Binder design against a DUF2958 domain-containing protein

A surface that mixes hydrocarbon with charge poses a chemical problem: a binder must cover the nonpolar groups without stripping water from polar ones that it cannot then satisfy. The site considered here, on a DUF2958 domain-containing protein from Nitrososphaerota, sets aromatic and aliphatic side chains among carboxylates and amides. All structures and binding effects described below are computed, and none is measured.

Target sequence: MENIPKLYETEQTKAQDKIIYQKYEISAIGFYWLIAELDRKTNTAFGYANLHDDFNAEWGYISIEELLDNGAQLVQDWKPCKFNEAMNMIKENKA

Starting design: DEELEEIYSAFRRMARLAKRRGDTKAYDRVISLIEKMIEVAESDEEEFEEYFQAAAGVLRRAFLRNYRRQ

Modelled complex:
């Protein structure tokens, strides 16, 4: 749980197969972030951001401090899983 | 409506952070979009969603960096 890959460590892993270790969300507006890599010294992550718009969702670099300042909350009971598994769970909850 | 007010409050919080960091264009645009969302909230769900998506897009560009690095 504390051994999240550092930035670029999963570069050779396809997006669908990257392990998601953390989820942050602003649930009132349907924003969420799925974290695959984290540099704990700078609190910079690489992950998938979906701001209630599947079309514009994309992978990118994410400041965890910015997320928290914006009111995002760390999902407490998240179990690490592959990105495609995380997306399936999220889509099924929307239904 | 309490759910709508939670939506507007969340957008305002993000917009205020953008302004504090110097992005007054993002702030002004999101505030304008919130006003439009409020205007149509009870009468036009399609327009509401369009304004909602536009505000989300402004905020995504303001806070998500280097979208295509991997």
């Amino acid at each position: 749980m504390e051994n999240i890959p550092k930035l670029y460590e999963t570069e050779q892993t396809k997006a669908q197969d990257k392990i998601i270790y953390q989820k942050y969300e602003i649930s009132a507006i349907g924003f969420y972030w799925l974290i695959a890599e984290l540099d704990r010294k700078t609190n910079t992550a690489f992950g998938y951001a979906n701001l209630h718009d599947d079309f514009n969702a994309e992978w990118g670099y994410i400041s965890i401090e910015e997320l928290l300042d914006n009111g995002a909350q760390l999902v407490q009971d998240w179990k690490p899983c592959k990105f495609n598994e995380a997306m399936n769970m999220i889509k099924e909850n929307k239904a | 409506d309490e759910e709508l007010e939670e939506i507007y409050s969340a957008f305002r919080r993000m917009a205020r952070l953008a302004k504090r960091r110097g992005d007054t264009k993002a702030y002004d645009r999101v505030i304008s979009l919130i006003e439009k969302m409020i205007e149509v909230a009870e009468s036009d769900e399609e327009e509401f969603e369009e304004y909602f998506q536009a505000a989300a897009g402004v905020l995504r560009r303001a806070f998500l960096r280097n979208y295509r690095r991997q």

The 70-residue minibinder presents its first and third helices and a short terminal loop to the target. Substitutions are always in the binder. Each variant is built on the best design so far, called the baseline, and compared with it.

I7F gives a much worse predicted binder. In helix 1, either side chain lies against target I29, but with phenylalanine present, binder F52 loses its own contact with I29. The larger ring may disturb the packing around this shared partner. I7 stays.

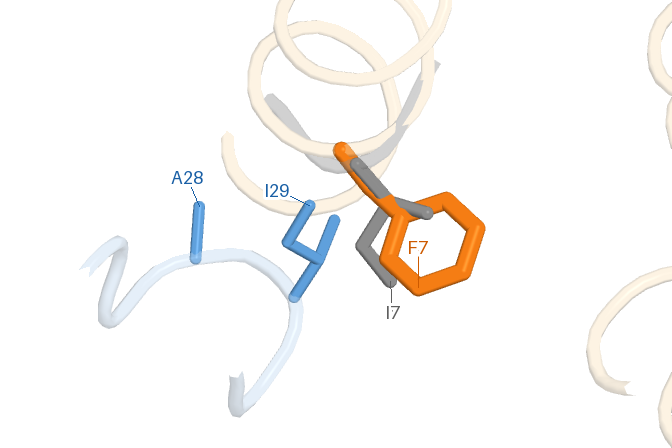
I7F beside target A28 and I29, with the old side chain gray, the new one orange and target residues blue. In every panel, a dashed line is a polar contact in that particular model; only those that persist from model to model count as bonds in the text.

The M14V variant is modelled as a weaker binder than the baseline. Methionine reaches from helix 1 to target F31 and N70, whereas valine touches only N70. Binder R60 gains a backbone hydrogen bond to target N56, and binder R21 loses its salt bridge to target D69. Valine seems too short to cover the aromatic ring and is not kept.

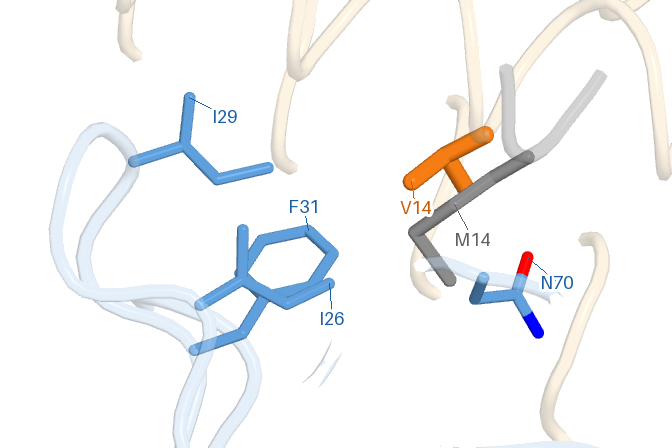
M14V with target I26, I29, F31 and N70.

Were the binder to take on F11A, the predicted result would be a large loss of binding. The helix 1 phenylalanine rests on target I29, while alanine makes no lasting contact, and the bridge from binder R21 to target D69 also disappears. A methyl group presumably leaves too much nonpolar surface uncovered, so F11 remains.

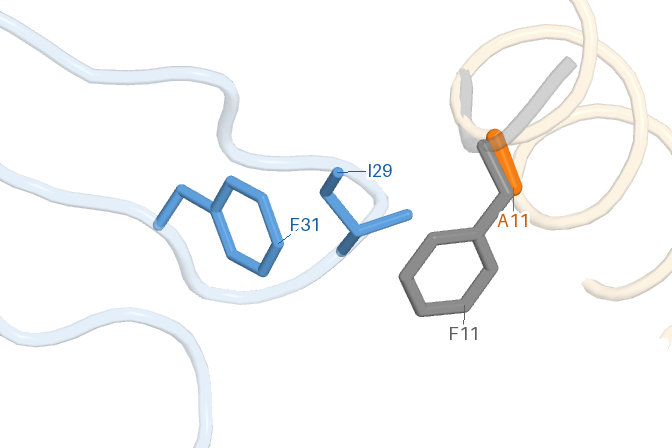
F11A with target I29 and F31.

L17Q+Q53M is predicted to enhance affinity. In helix 1, glutamine keeps leucine's contacts with target D69 and N70, polar neighbors that may suit an amide better. In helix 3, methionine trades a hydrogen bond to the backbone of target H52 for packing against H52 and D53. Binder R13 also gains a hydrogen bond to the backbone of target L68. The credit cannot be divided, and both substitutions enter the baseline.

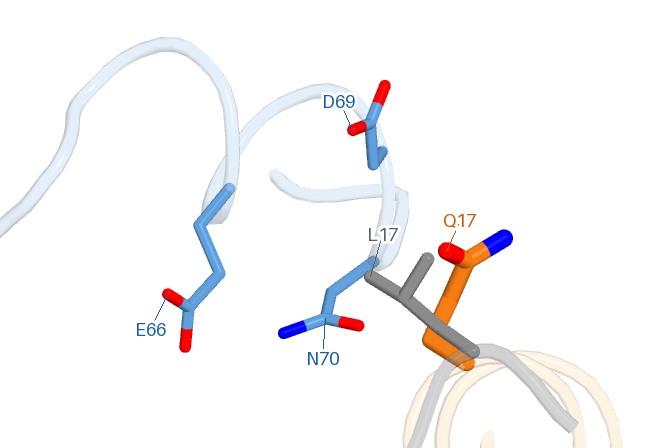
L17Q with target E66, D69 and N70.

If M14Y is introduced, binding is expected to weaken sharply. Methionine in this baseline touches target I26, F31 and N70. Tyrosine keeps these, reaches target W33 and hydrogen-bonds to N70, but binder F63 loses its contact with N70. A rigid ring may crowd a space that a flexible chain fills comfortably. The baseline is unchanged.

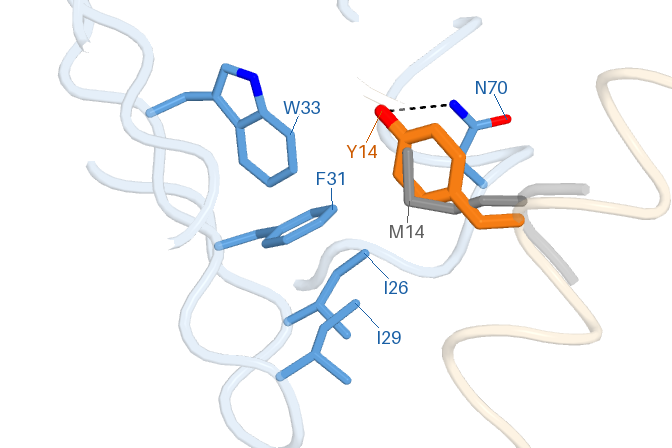
M14Y with target I26, I29, F31, W33 and N70.

The triple variant E6W+F11K+F63H is classed as strongly affinity-reducing by prediction. In the baseline, binder E6 only grazes target A28, F11 covers target I29, and F63, in helix 3, lies against target E66 and N70. The variant cannot be placed reliably on the target, so its contacts are unknown. Making both phenylalanine positions polar is a plausible cause, though tryptophan may contribute. None of the three is kept.

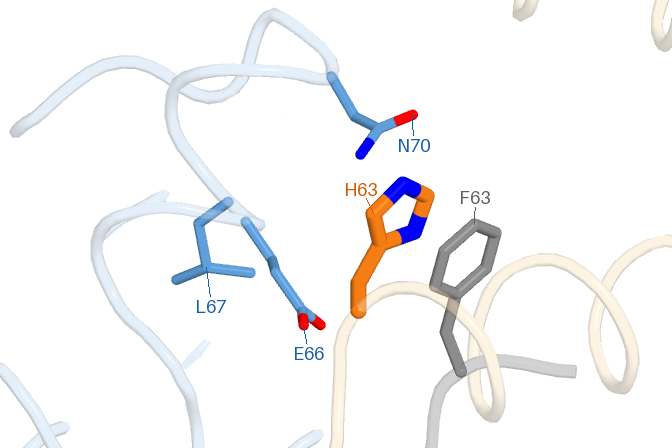
F63H with target E66, L67 and N70.

Y67F brings essentially no change in predicted binding. At the end of helix 3, either ring sits against target Y61, which suggests that the hydroxyl contributes little in this arrangement. The baseline keeps tyrosine.

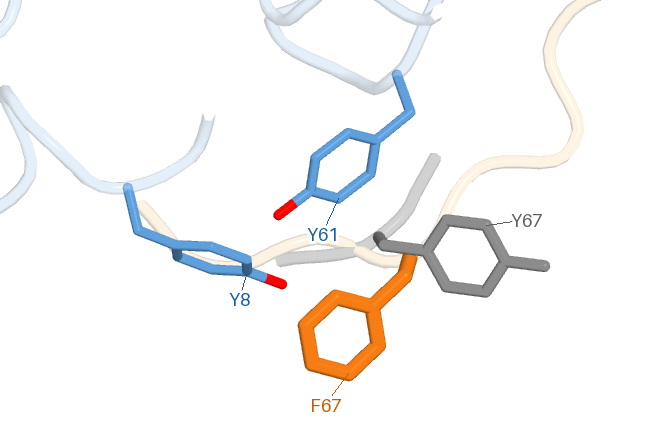
Y67F with target Y8 and Y61.

Built from that baseline, the L64K variant is the stronger binder in the model. The helix 3 leucine touches target A49 and E58, and lysine replaces this packing with a salt bridge to E58. An ammonium group is probably a better partner for the carboxylate than a hydrocarbon is. K64 is carried forward.

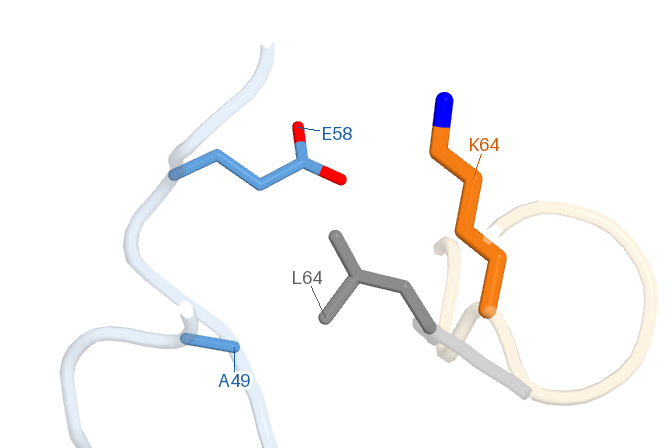
L64K with target A49 and E58.

With E6L+R69I, the expected result is about the same binding. Position 6 barely reaches target A28 with either side chain. In the terminal loop, arginine contacts target Y8 and F46 and pairs with E37, but also lies near the like charge of K18; isoleucine has no persistent partner. The lost attraction and the relieved repulsion may roughly cancel. Neither substitution is adopted.

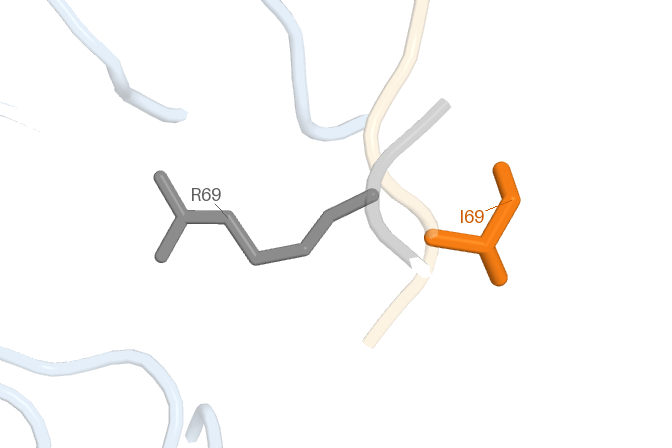
R69I, with the old binder laid onto the new pose and no target residue near enough to draw.

F11H+R69W, compared with the baseline, is predicted to reduce affinity greatly. No trustworthy pose emerges to show what replaces the contact of binder F11 with target I29, or those of binder R69 around target Y8, E37 and F46. The earlier alanine result casts suspicion on the loss of F11, but a bulky tryptophan in the loop could also be responsible. The pair is dropped.

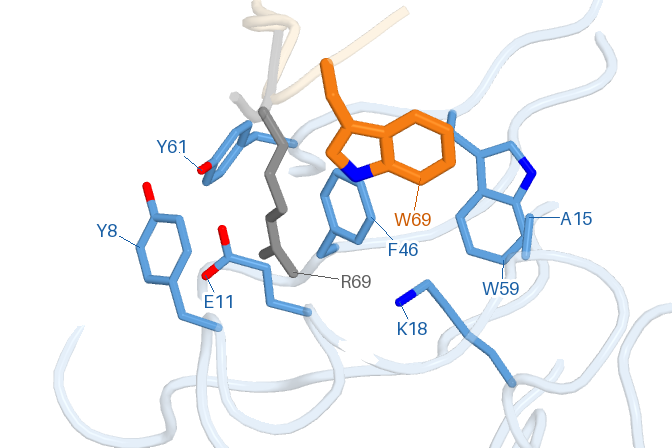
R69W with target Y8, E11, A15, K18, F46, W59 and Y61.

If M14N+R21Y is introduced, predicted binding weakens. Asparagine hydrogen-bonds to the backbone of target N70 but gives up target I26 and F31. Farther along helix 1, tyrosine touches target E66 without arginine's salt bridge. Binder L59 and F63 pick up contacts with target F31, and F63 with W33, yet these apparently fail to compensate. Either substitution could account for the loss, and neither is retained.

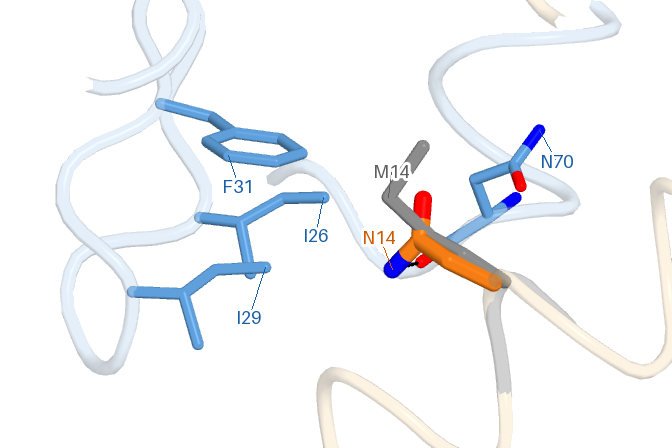
M14N with target I26, I29, F31 and N70.

M14F falls in the affinity-reducing class of predictions. Phenylalanine preserves methionine's contacts with target I26, F31 and N70 and adds W33, so the contacts alone do not explain the loss. Taken with valine, tyrosine and asparagine, the result suggests that this position needs both reach and flexibility. M14 stays.

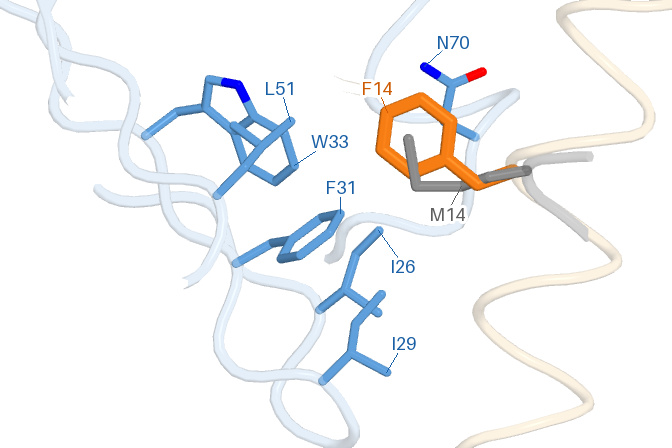
M14F with target I26, I29, F31, W33, L51 and N70.

R21K+Y67F+R68M gives a better predicted binder. Lysine preserves the salt bridge to target E66. The binder shifts on the target, and the ring at position 67 moves from target Y61 to E66 and N70. In the loop, R68 has no steady partner, whereas methionine settles against target A49, G60 and I62.

In the new pose, binder I7 moves from target I29 to A28, binder L59 reaches target F31, and binder R60 takes up target D53. Binder M53 leaves D53, and binder F63 leaves target E66. The nonpolar contact made by M68 is an attractive explanation, since Y67F alone was neutral in the model, but no variant isolates it. All three substitutions join the baseline.

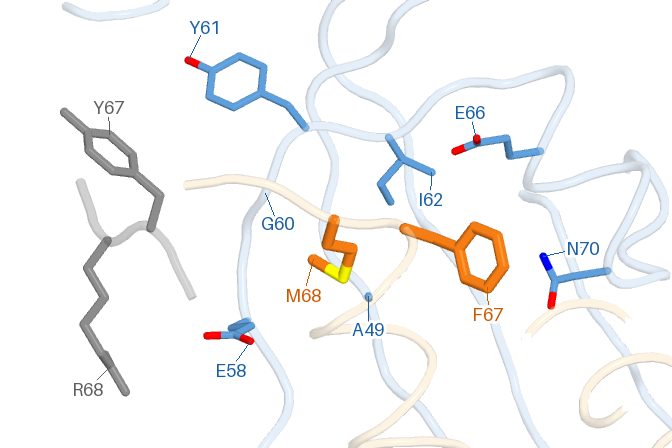
Y67F and R68M, with the old binder laid onto the new pose, near target A49, E58, G60, Y61, I62, E66 and N70.

The R20K+K64I variant, made from this new baseline, is computed to be by far the weaker binder. Position 20 in helix 1 has no stable target contact with either residue. K64 pairs with target E58 and hydrogen-bonds to the backbone of N56, while isoleucine offers only packing against target A49 and L51. The pose shifts, undoing the recently gained contacts of binder I7, L59 and R60. Loss of the charge is the likelier cause, in agreement with L64K. The baseline stands.

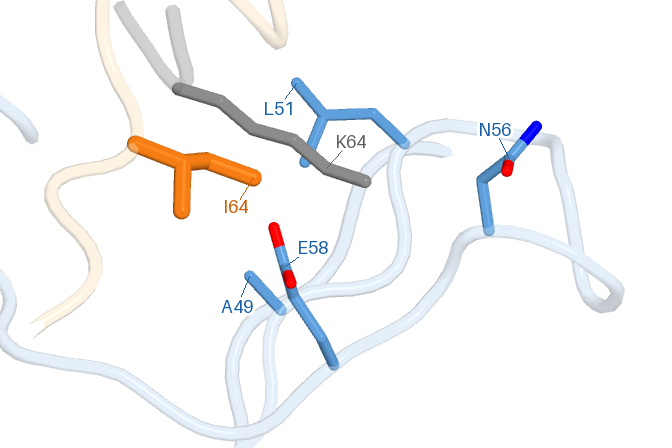
K64I with target A49, L51, N56 and E58.

Were R13F adopted, a large loss of binding would be expected. From helix 1, arginine hydrogen-bonds to the backbone of target L68 and D69 and lies against N70 and G71. Phenylalanine keeps the packing but cannot donate these bonds, and the pose again shifts. Backbone carbonyls at the end of a target helix appear to need a donor here, so R13 is kept.

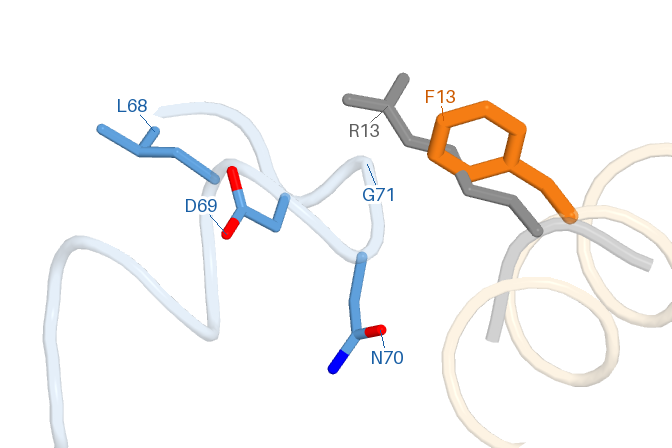
R13F with target L68, D69, N70 and G71.

I7R+R60K+R69Q is predicted to lower affinity substantially. Arginine at position 7 still touches target A28, but brings charge to a nonpolar spot. In helix 3, lysine keeps R60's contacts with target L51 and N56 and hydrogen-bonds to the N56 backbone, yet loses the salt bridge to D53. Glutamine at 69 loses a backbone-to-backbone hydrogen bond with target Y61. The effects cannot be separated, and all three are discarded.

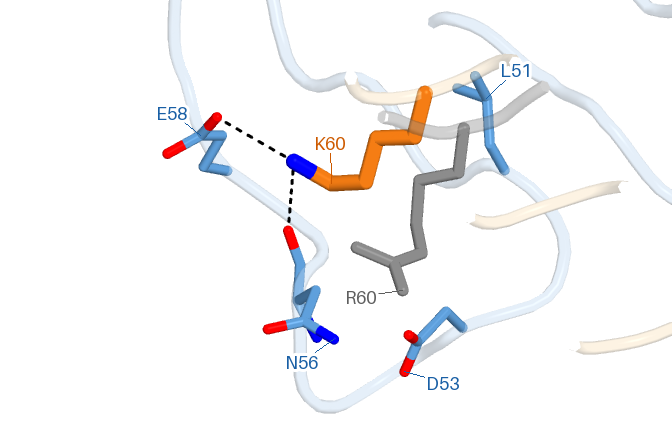
R60K with target L51, D53, N56 and E58.

If R13L+R60Q is introduced, modelled binding weakens greatly. Leucine touches only target N70, forfeiting G71 and the backbone hydrogen bonds to L68 and D69. Glutamine, like lysine before it, bonds to the backbone of target N56 but loses D53. The pose shifts, and binder L59 and F63 leave target F31 and W33, respectively. Both arginines plausibly matter, though only R13 has been replaced on its own. The baseline keeps both.

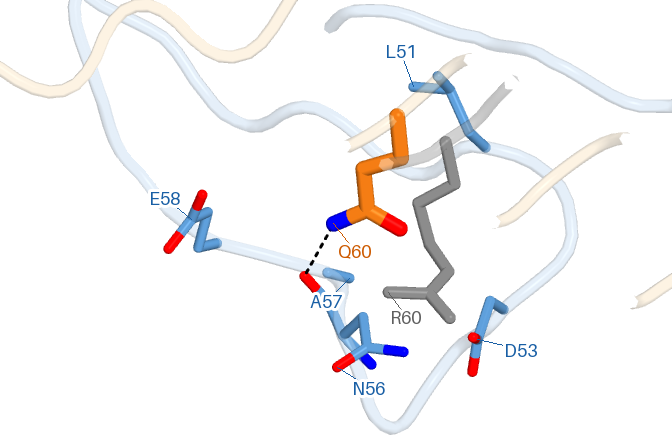
R60Q with target L51, D53, N56, A57 and E58.

The best design overall is therefore L17Q+R21K+Q53M+L64K+Y67F+R68M. It is predicted to bind far better than the starting design, and its interface is modelled with confidence.

Final design: DEELEEIYSAFRRMARQAKRKGDTKAYDRVISLIEKMIEVAESDEEEFEEYFMAAAGVLRRAFKRNFMRQ

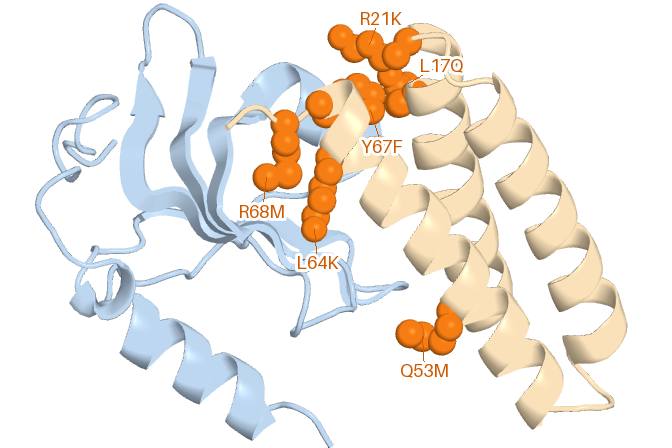
The final complex, with the target pale blue, the binder pale orange and the side chains that differ from the start as orange spheres.

The predictions favor a closely fitted nonpolar center. Binder F11 covers target I29, with help from A10 and F52, and flexible M14 spans target I26, F31 and N70. Binder A56 and L59 also meet target F31, and F63 lies against target W33, L51, L67 and N70. Position 7 does better with isoleucine than with phenylalanine. Binder Q17, M53, F67 and M68 extend the interface, although their predicted benefit appears only in combinations.

Around this center, the predictions favor hydrogen-bond donors and positive charges: binder R13 for the backbone of target L68 and D69, K64 for target E58 and, on less direct evidence, R60 for target D53 and a basic residue at 21 for target E66. They disfavor small or polar residues at 11, short or aromatic ones at 14, and hydrocarbon side chains at 13 and 64. On this target, a side chain that touches more residues is not necessarily predicted to bind better; its shape and charge must also suit its neighbors.